Editing a minibinder against plant glycerol-3-phosphate dehydrogenase

The target is NAD(+)-dependent glycerol-3-phosphate dehydrogenase from Mesangiospermae, possibly a single domain: MVDTPLCPLKVVTNLQEAVWDADIVVNGLPSTETREVFEELSKYWKERISVPVIISLAKGIEASLDPIPRIITPTQMISSAAGVPTENILYLGGPNIASEIYNKEYANARICGSTKWRKPLAKFLRQPHFIVWDNSDIVTHEVMGGLKNVYAIGAGMVAALTNESATSKSVYFAHCTSEMIFITHLLTEQPEKLAGPLLADTYVTLLKGRNAWYGQMLAKGELRLDMGDSIKGKGMIQGISAVGAFFELLSQPSLSVLHPEENKQVAPAELCPILKRLYRILIKRGAPSGRHPPSPEGRNHERPS

The starting binder has 67 residues: MDKKDYEIVFSEFRRRKRSIAVIFAISKDEIFDIEKFLKKVKKKIGFFLPDDFEVIDVFFRRRDFKD

Predicted structure:
């Protein structure tokens, strides 16, 4: 006897129908859509006894430069736009290769945020091939999630320019993760909570995905910068806007840090040569073709030790 | 590129008696090509889906329509 009931899946565009009785709402939106969509969704939640639990997968980061320079993560966008209490908001990070998880290959994820819901949701999401564990530091996870999309573009450039050299990609990974850790340390309250699994997720992102593909195409001259960040057949290249957000935030004078060798205050962006180079290439657009991505050999620029 | 080259879609299903709604953007090319559509669905929500699933209904509204 075969007992294999199919799981019905509806795909709808009617907001009320989609969320009127939802227990859990999963946000997979690009950051440019998050505020508008969640503002509209919140209208339907005012009529409910309880607000659904929100699990965000989004990695788009924005910067607010006035009145005070700060990052804005997707879960912060949702909280602001929809008035959802922090006890109902979580971030789920880790899998960037969802087809492998669907095909039952082993994967790990972290569900972060809500003290009330993170452990029950970790248990709820687990499958034999999909290990989920919880963490309290939602901001660190979201910041790392956004940063990996930034540096993935550079990884694609390195791969293309070096004909897929494993050594060059590995050196690039070491340098970009140093910048990611430095940036995350500056932007969160609990820097000692940075975890090796986040760097493993970064490694996967640098090898595959839309941002790395975009970096390859730019380096090969098969795409131009004036084609924008929504590419036919590939969708939104979220690392482009993230480069702008992070670099502009880290260039603000109010965020100065002590330079490790010059004993003077500098903007944090001065300690992030890969990010600075990506910004020149991707955002300024005045950079001539033929300039290569930030050198993975930034080792001669000594980091604090 | 025009950010209106995509639609916002909602996918809903049940797992362990809980109703789950997943919200994502899909390009116009992907929504009208069943192979690309299914690939996007698997990418966005594959970790939530059971072994077997069936697409029962697909509705979408162009993003540039306003009520």
């Amino acid at each position: 006897m075969v007992d294999t009931p199919l799981c019905p899946l509806k795909v709808v565009t009617n907001l009320q129908e989609a969320v009127w009785d939802a227990d859990i709402v999963v946000n997979g939106l690009p950051s440019t859509e998050t505020r508008e969509v969640f503002e509209e969704l919140s209208k339907y939640w005012k009529e409910r006894i309880s607000v659904p639990v929100i699990i965000s997968l989004a990695k788009g980061i924005e910067a607010s430069l006035d009145p005070i320079p700060r990052i804005i993560t997707p879960t912060q966008m949702i909280s602001s736009a929809a008035g959802v209490p922090t006890e109902n908001i979580l971030y789920l990070g880790g899998p960037n290769i969802a087809s492998e998880i669907y095909n039952k290959e082993y994967a790990n994820a972290r569900i972060c945020g809500s003290t009330k819901w993170r452990k029950p949701l970790a248990k709820f999401l687990r499958q034999p091939h999909f290990i989920v564990w919880d963490n309290s530091d939602i901001v660190t996870h979201e910041v790392m999630g956004g940063l990996k999309n930034v540096y993935a573009i550079g990884a694609g450039m390195v791969a293309a320019l070096t004909n897929e050299s494993a050594t060059s990609k590995s050196v690039y990974f070491a340098h970009c993760t140093s910048e990611m850790i430095f940036i995350t340390h500056l932007l969160t309250e609990q820097p000692e909570k940075l975890a090796g699994p986040l760097l493993a997720d970064t490694y996967v992102t640098l090898l595959k995905g839309r941002n790395a593909w975009y970096g390859q195409m730019l380096a090969k001259g098969e795409l131009r910068l004036d084609m924008g960040d929504s590419i036919k057949g590939k969708g939104m290249i979220q690392g482009i806007s993230a480069v702008g957000a992070f670099f502009e935030l880290l260039s603000q004078p109010s965020l100065s840090v002590l330079h490790p060798e010059e004993n003077k205050q500098v903007a944090p962006a001065e300690l992030c040569p890969i990010l600075k180079r990506l910004y020149r290439i991707l955002i300024k657009r005045g950079a001539p073709s033929g300039r290569h991505p930030p050198s993975p050999e930034g080792r001669n620029h000594e980091r604090p030790s | 590129m025009d950010k209106k080259d995509y639609e916002i879609v909602f996918s809903e299903f049940r797992r362990r008696k809980r109703s789950i709604a997943v919200i994502f953007a899909i390009s116009k090319d992907e929504i009208f090509d069943i192979e690309k559509f299914l690939k996007k669905v698997k990418k966005k929500i594959g970790f939530f889906l059971p072994d077997d699933f069936e697409v029962i209904d697909v509705f979408f509204r162009r993003r540039d329509f306003k009520d």

The binder's second strand pairs with the target backbone from D23 to G28, while its first strand runs beside target K10 and V12. A binder loop reaches hydrophobic target residues, including L57 and F130.

All structures here are computed, and every verdict on binding comes from a predicted interface score rather than a measurement. Each round edits the incumbent, the best design so far, and only edits that improve on it carry forward.

What does R14N/D57Q do, given that binder R14 only grazes target C7 and binder D57 only grazes target L9?

Prediction: The variant ranks worse. It has no reliable pose, and such faint original contacts do not explain the loss.

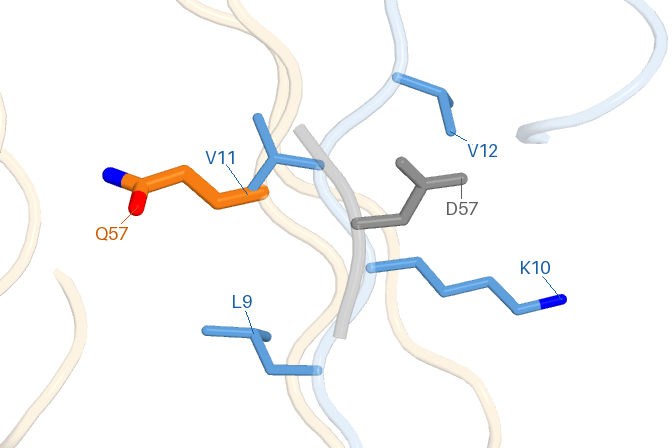
D57Q overlaid on the earlier pose near target L9, K10, V11 and V12, with the old side chain gray, the new orange and target residues blue. Dashes in these pictures mark polar contacts in a single prediction; only those that persist from model to model count as bonds in the text.

How does R18N/F48E fare, where binder R18 rests against target D23 and F124, and binder F48 against target V26 and L125?

Prediction: Predicted binding is reduced, and the binder's placement becomes uncertain. A carboxylate probably suits that hydrophobic patch poorly, though R18N may contribute.

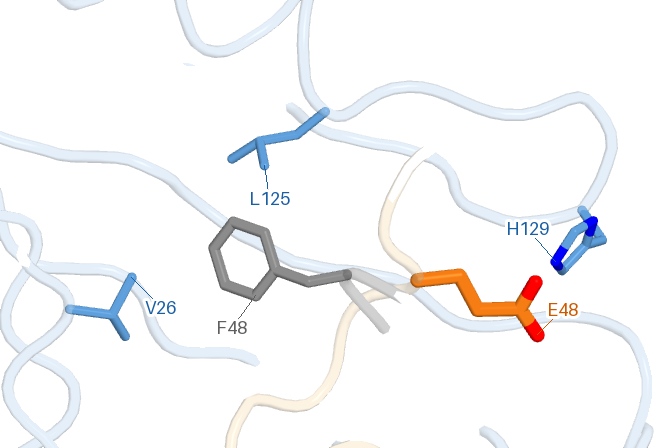
F48E beside target V26, L125 and H129.

Binder F10 pairs with the backbone of target V12 and touches V12, L15 and A18, while binder K42 meets target Y102. What follows from F10L/K42F?

Prediction: Predicted binding is essentially unchanged. In a shifted pose, the leucine keeps only target A18 and the new phenylalanine meets target L9. Fresh packing by binder I45 may offset the lost contacts.

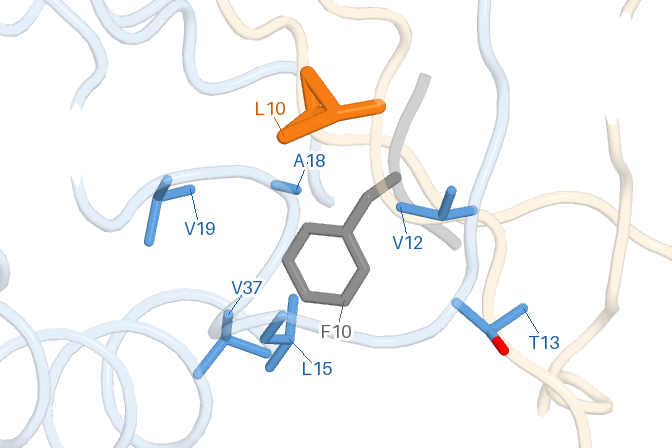
F10L among target V12, L15, A18 and V19.

Binder I23 lies against target V25 and L29 and pairs with the backbone of V26 and G28; binder K43 sits near the similarly charged target R210. What about I23M/K43Q?

Prediction: It ranks about the same. Methionine preserves the pairing and also reaches target F38 and L41, and glutamine touches target Y102. A flexible hydrophobic side chain seems acceptable at position 23, but the added contacts bring no net gain.

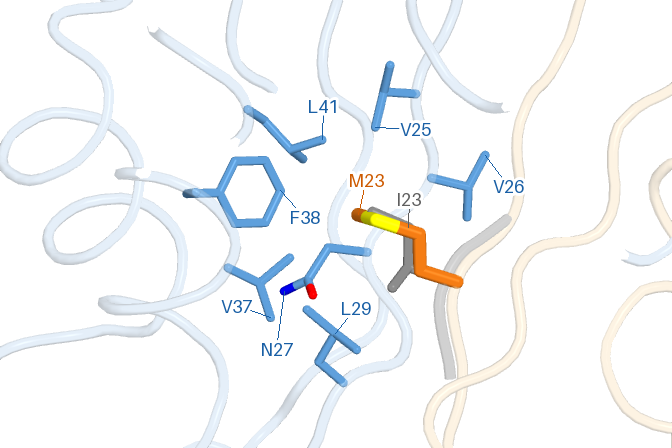
I23M among target V25, L29, F38 and L41.

What happens with S19W/F24Q, where binder S19 forms backbone hydrogen bonds with target D23 and I24, and binder F24 brushes target G28 and L29?

Prediction: The variant is predicted to bind far worse. No dependable pose emerges; the bulky indole may obstruct strand pairing, although F24Q could also be responsible.

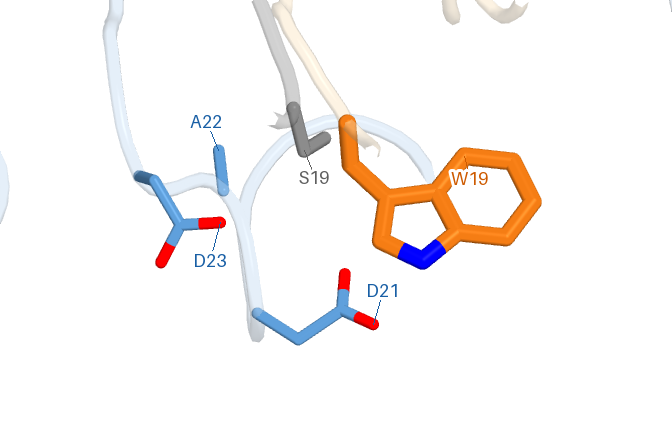
S19W beside target D21, A22 and D23.

Binder E12 pairs with target K10 near the acidic target D21, and binder I23 faces target V25 and L29. How does E12R/I23K compare?

Prediction: It is far inferior by the score, with no trustworthy pose. Burying lysine's charge among hydrophobic residues is a plausible cause, but the arginine's effect cannot be separated.

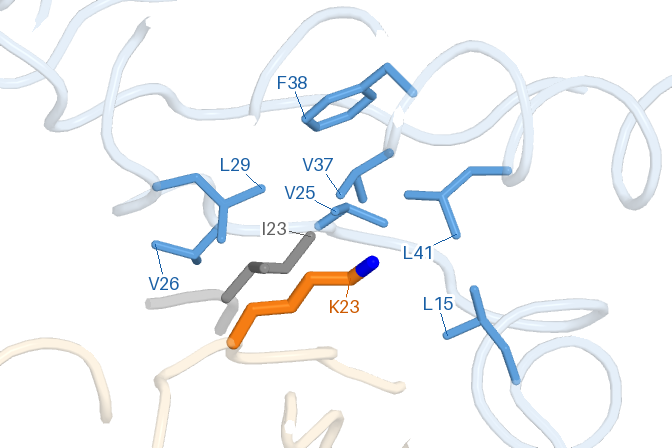
I23K among target V25, L29, F38 and L41.

What comes of V9L/I23P, with binder V9 skimming target V11 to T13 and binder I23 hydrogen-bonded to target V26 and G28?

Prediction: The predicted effect is strongly negative, and the pose is unresolved. Proline lacks a backbone amide hydrogen, so it probably interrupts the pairing, whatever V9L contributes.

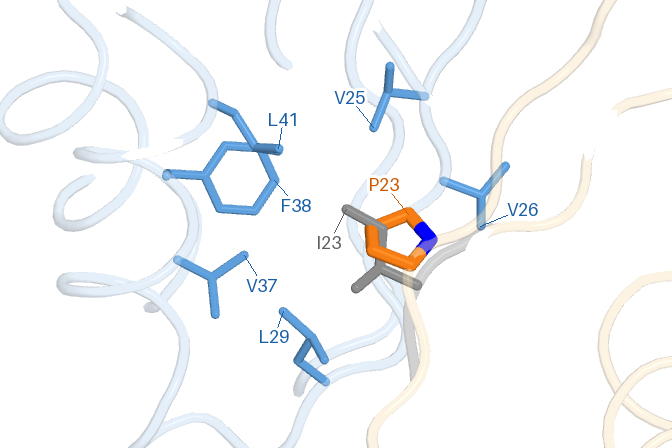
I23P near target V25, V26 and L29.

And I23T/F53N, where binder I23 covers target V25 and L29, while binder F53, in the third strand, has no lasting target contact?

Prediction: It ranks far worse and cannot be placed reliably. Threonine may be too small and polar for this patch, and losing the phenylalanine could disturb the binder's own fold.

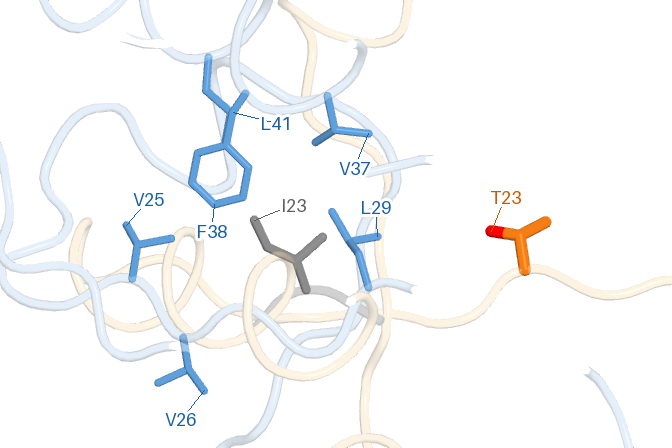
I23T overlaid on the earlier pose near target V25, L29, F38 and L41.

Binder I45, in the second helix, leans on target L9, which binder V55 in the third strand scarcely reaches. What does I45S/V55L bring?

Prediction: Predicted binding is greatly improved, and this becomes the incumbent. The serine makes no consistent target contact, the backbone of binder L55 hydrogen-bonds to target Y102, and binder V58 now meets target L9. The third strand may settle more favorably, but these contacts only partly explain so large a gain, and neither edit alone can be credited.

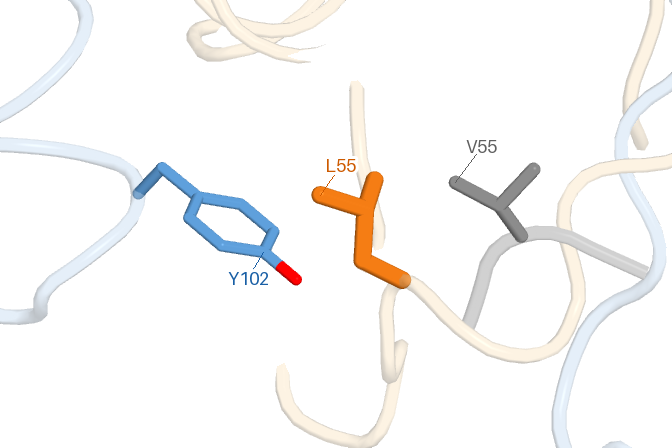
V55L near target Y102, with the old binder overlaid on the new pose.

How does I23L/A25N fare, with binder I23 against target V25 and L29, and binder A25 against target P30?

Prediction: It is predicted to bind far worse than the incumbent, and no clear pose results. Leucine is still hydrophobic, so its different branching may fit poorly, or asparagine may crowd target P30.

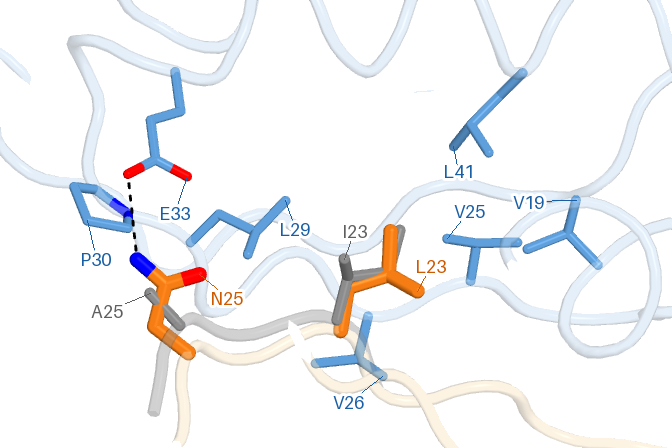
I23L/A25N near target V25, L29, P30 and E33.

Binder I8 touches target L29 and E33, and binder S19 pairs with target D23 and I24. What is the effect of I8S/S19V?

Prediction: Predicted binding is sharply reduced, leaving the pose uncertain. Serine probably gives up useful packing on target L29, and the branched valine may fit awkwardly where the strands meet.

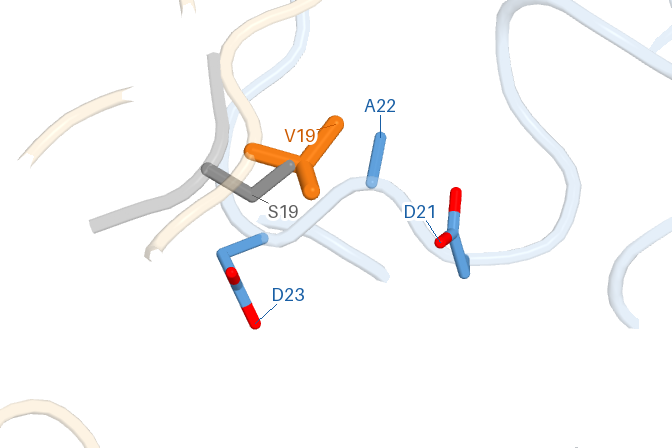
S19V beside target D21, A22 and D23.

In the incumbent, binder E12 pairs and forms a salt bridge with target K10, touches V12 and A18, and lies near the acidic E17. Binder G46, in a loop, grazes target I101. What does E12I/G46R do?

Prediction: The variant ranks better and takes over as incumbent. The pose shifts, with isoleucine on target A18 and arginine on target Y102. Binder R14 gains a salt bridge to target D21, while binder positions 10 and 12 lose their backbone pairing. Relief of charge repulsion and new packing may together outweigh the losses.

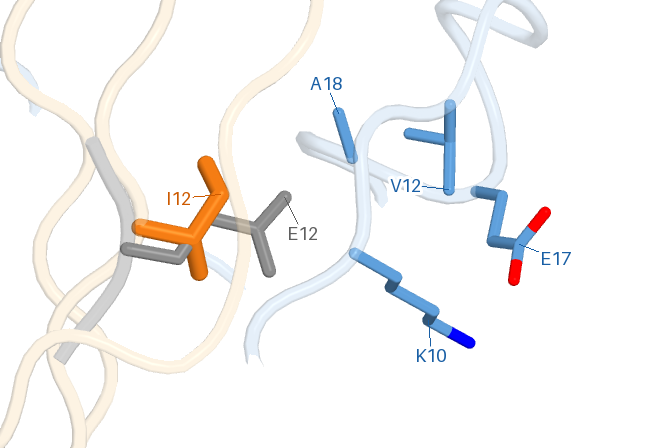
E12I among target K10, V12, E17 and A18.

Binder P50, in a loop, and binder F53 both now rest on target F124. Where does P50F/F53P rank?

Prediction: It is about level with the incumbent, which stays. As the pose moves, binder F50 meets target I101 and hydrogen-bonds through its backbone to target K104, while binder P53 holds no steady contact. Gains and losses appear to cancel.

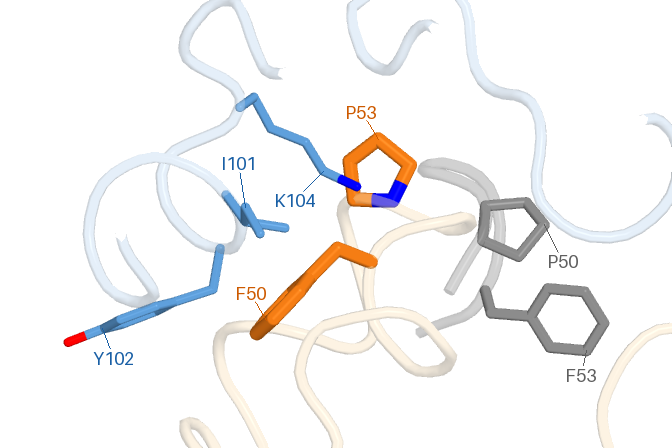
P50F/F53P near target I101, Y102 and K104, with the old binder overlaid on the new pose.

What about S19K/K43E, where binder S19 touches target D21 alongside its strand pairing, and binder K43 touches target S99?

Prediction: The predicted effect is positive, and both edits are kept. Lysine retains the pairing, forms a salt bridge with target D21, touches A22 and hydrogen-bonds to the backbone of A18; binder R14 loses its own bridge to D21. Glutamate lies against target S99 and Y102. A flexible, positive side chain may suit this acidic edge better than tryptophan or valine, though no round isolates position 19.

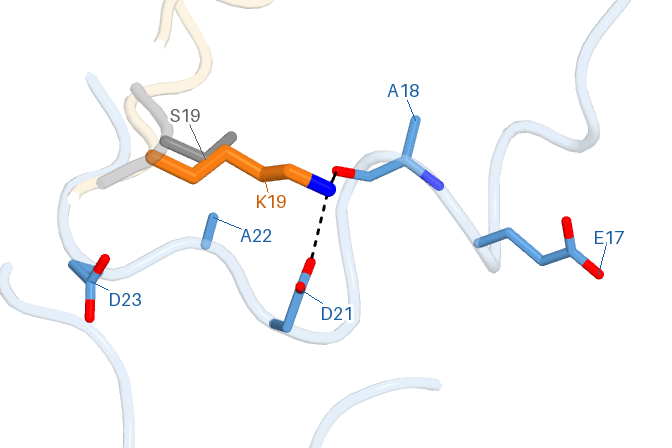
S19K among target A18, D21, A22 and D23.

The best design carries E12I/S19K/K43E/I45S/G46R/V55L, has a confidently modelled interface and ranks far better than the start: MDKKDYEIVFSIFRRRKRKIAVIFAISKDEIFDIEKFLKKVKEKSRFFLPDDFELIDVFFRRRDFKD

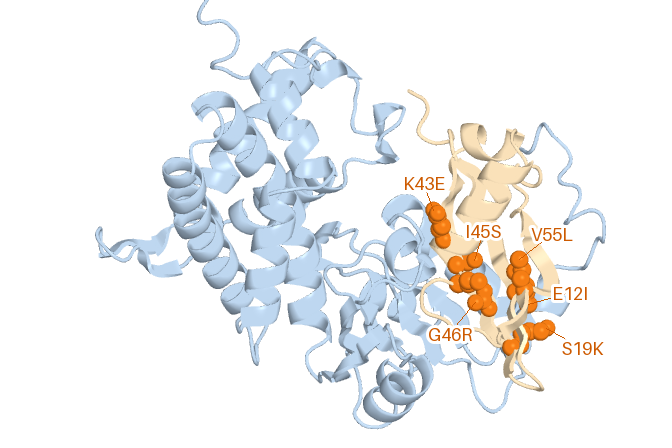
The final complex, with the target pale blue, the binder pale orange and side chains that differ from the start as orange spheres.

What does this target want from a binder? The predictions favor a strand at binder positions 19 to 23 that pairs with target D23 to G28. Lysine at 19 complements target D21, and isoleucine or methionine at 23 covers target V25 and L29. Hydrophobic binder I8, F10 and I12 extend the interface over target L29, L15 and A18, while aromatic binder F47 and F48 cover the patch around target L57. Long side chains at binder 42, 43 and 46 rest on target Y102, and basic binder K4, R61 and R63 meet the acidic target helix bearing E33, E36 and E40. The largest predicted gain comes with serine at 45 and leucine at 55 together.

Because edits come in pairs, the cautions are inferences: the predictions disfavor charge, proline or a small polar residue at binder 23, leucine there combined with asparagine at 25, tryptophan or valine at 19, serine at 8, and an acid at 48.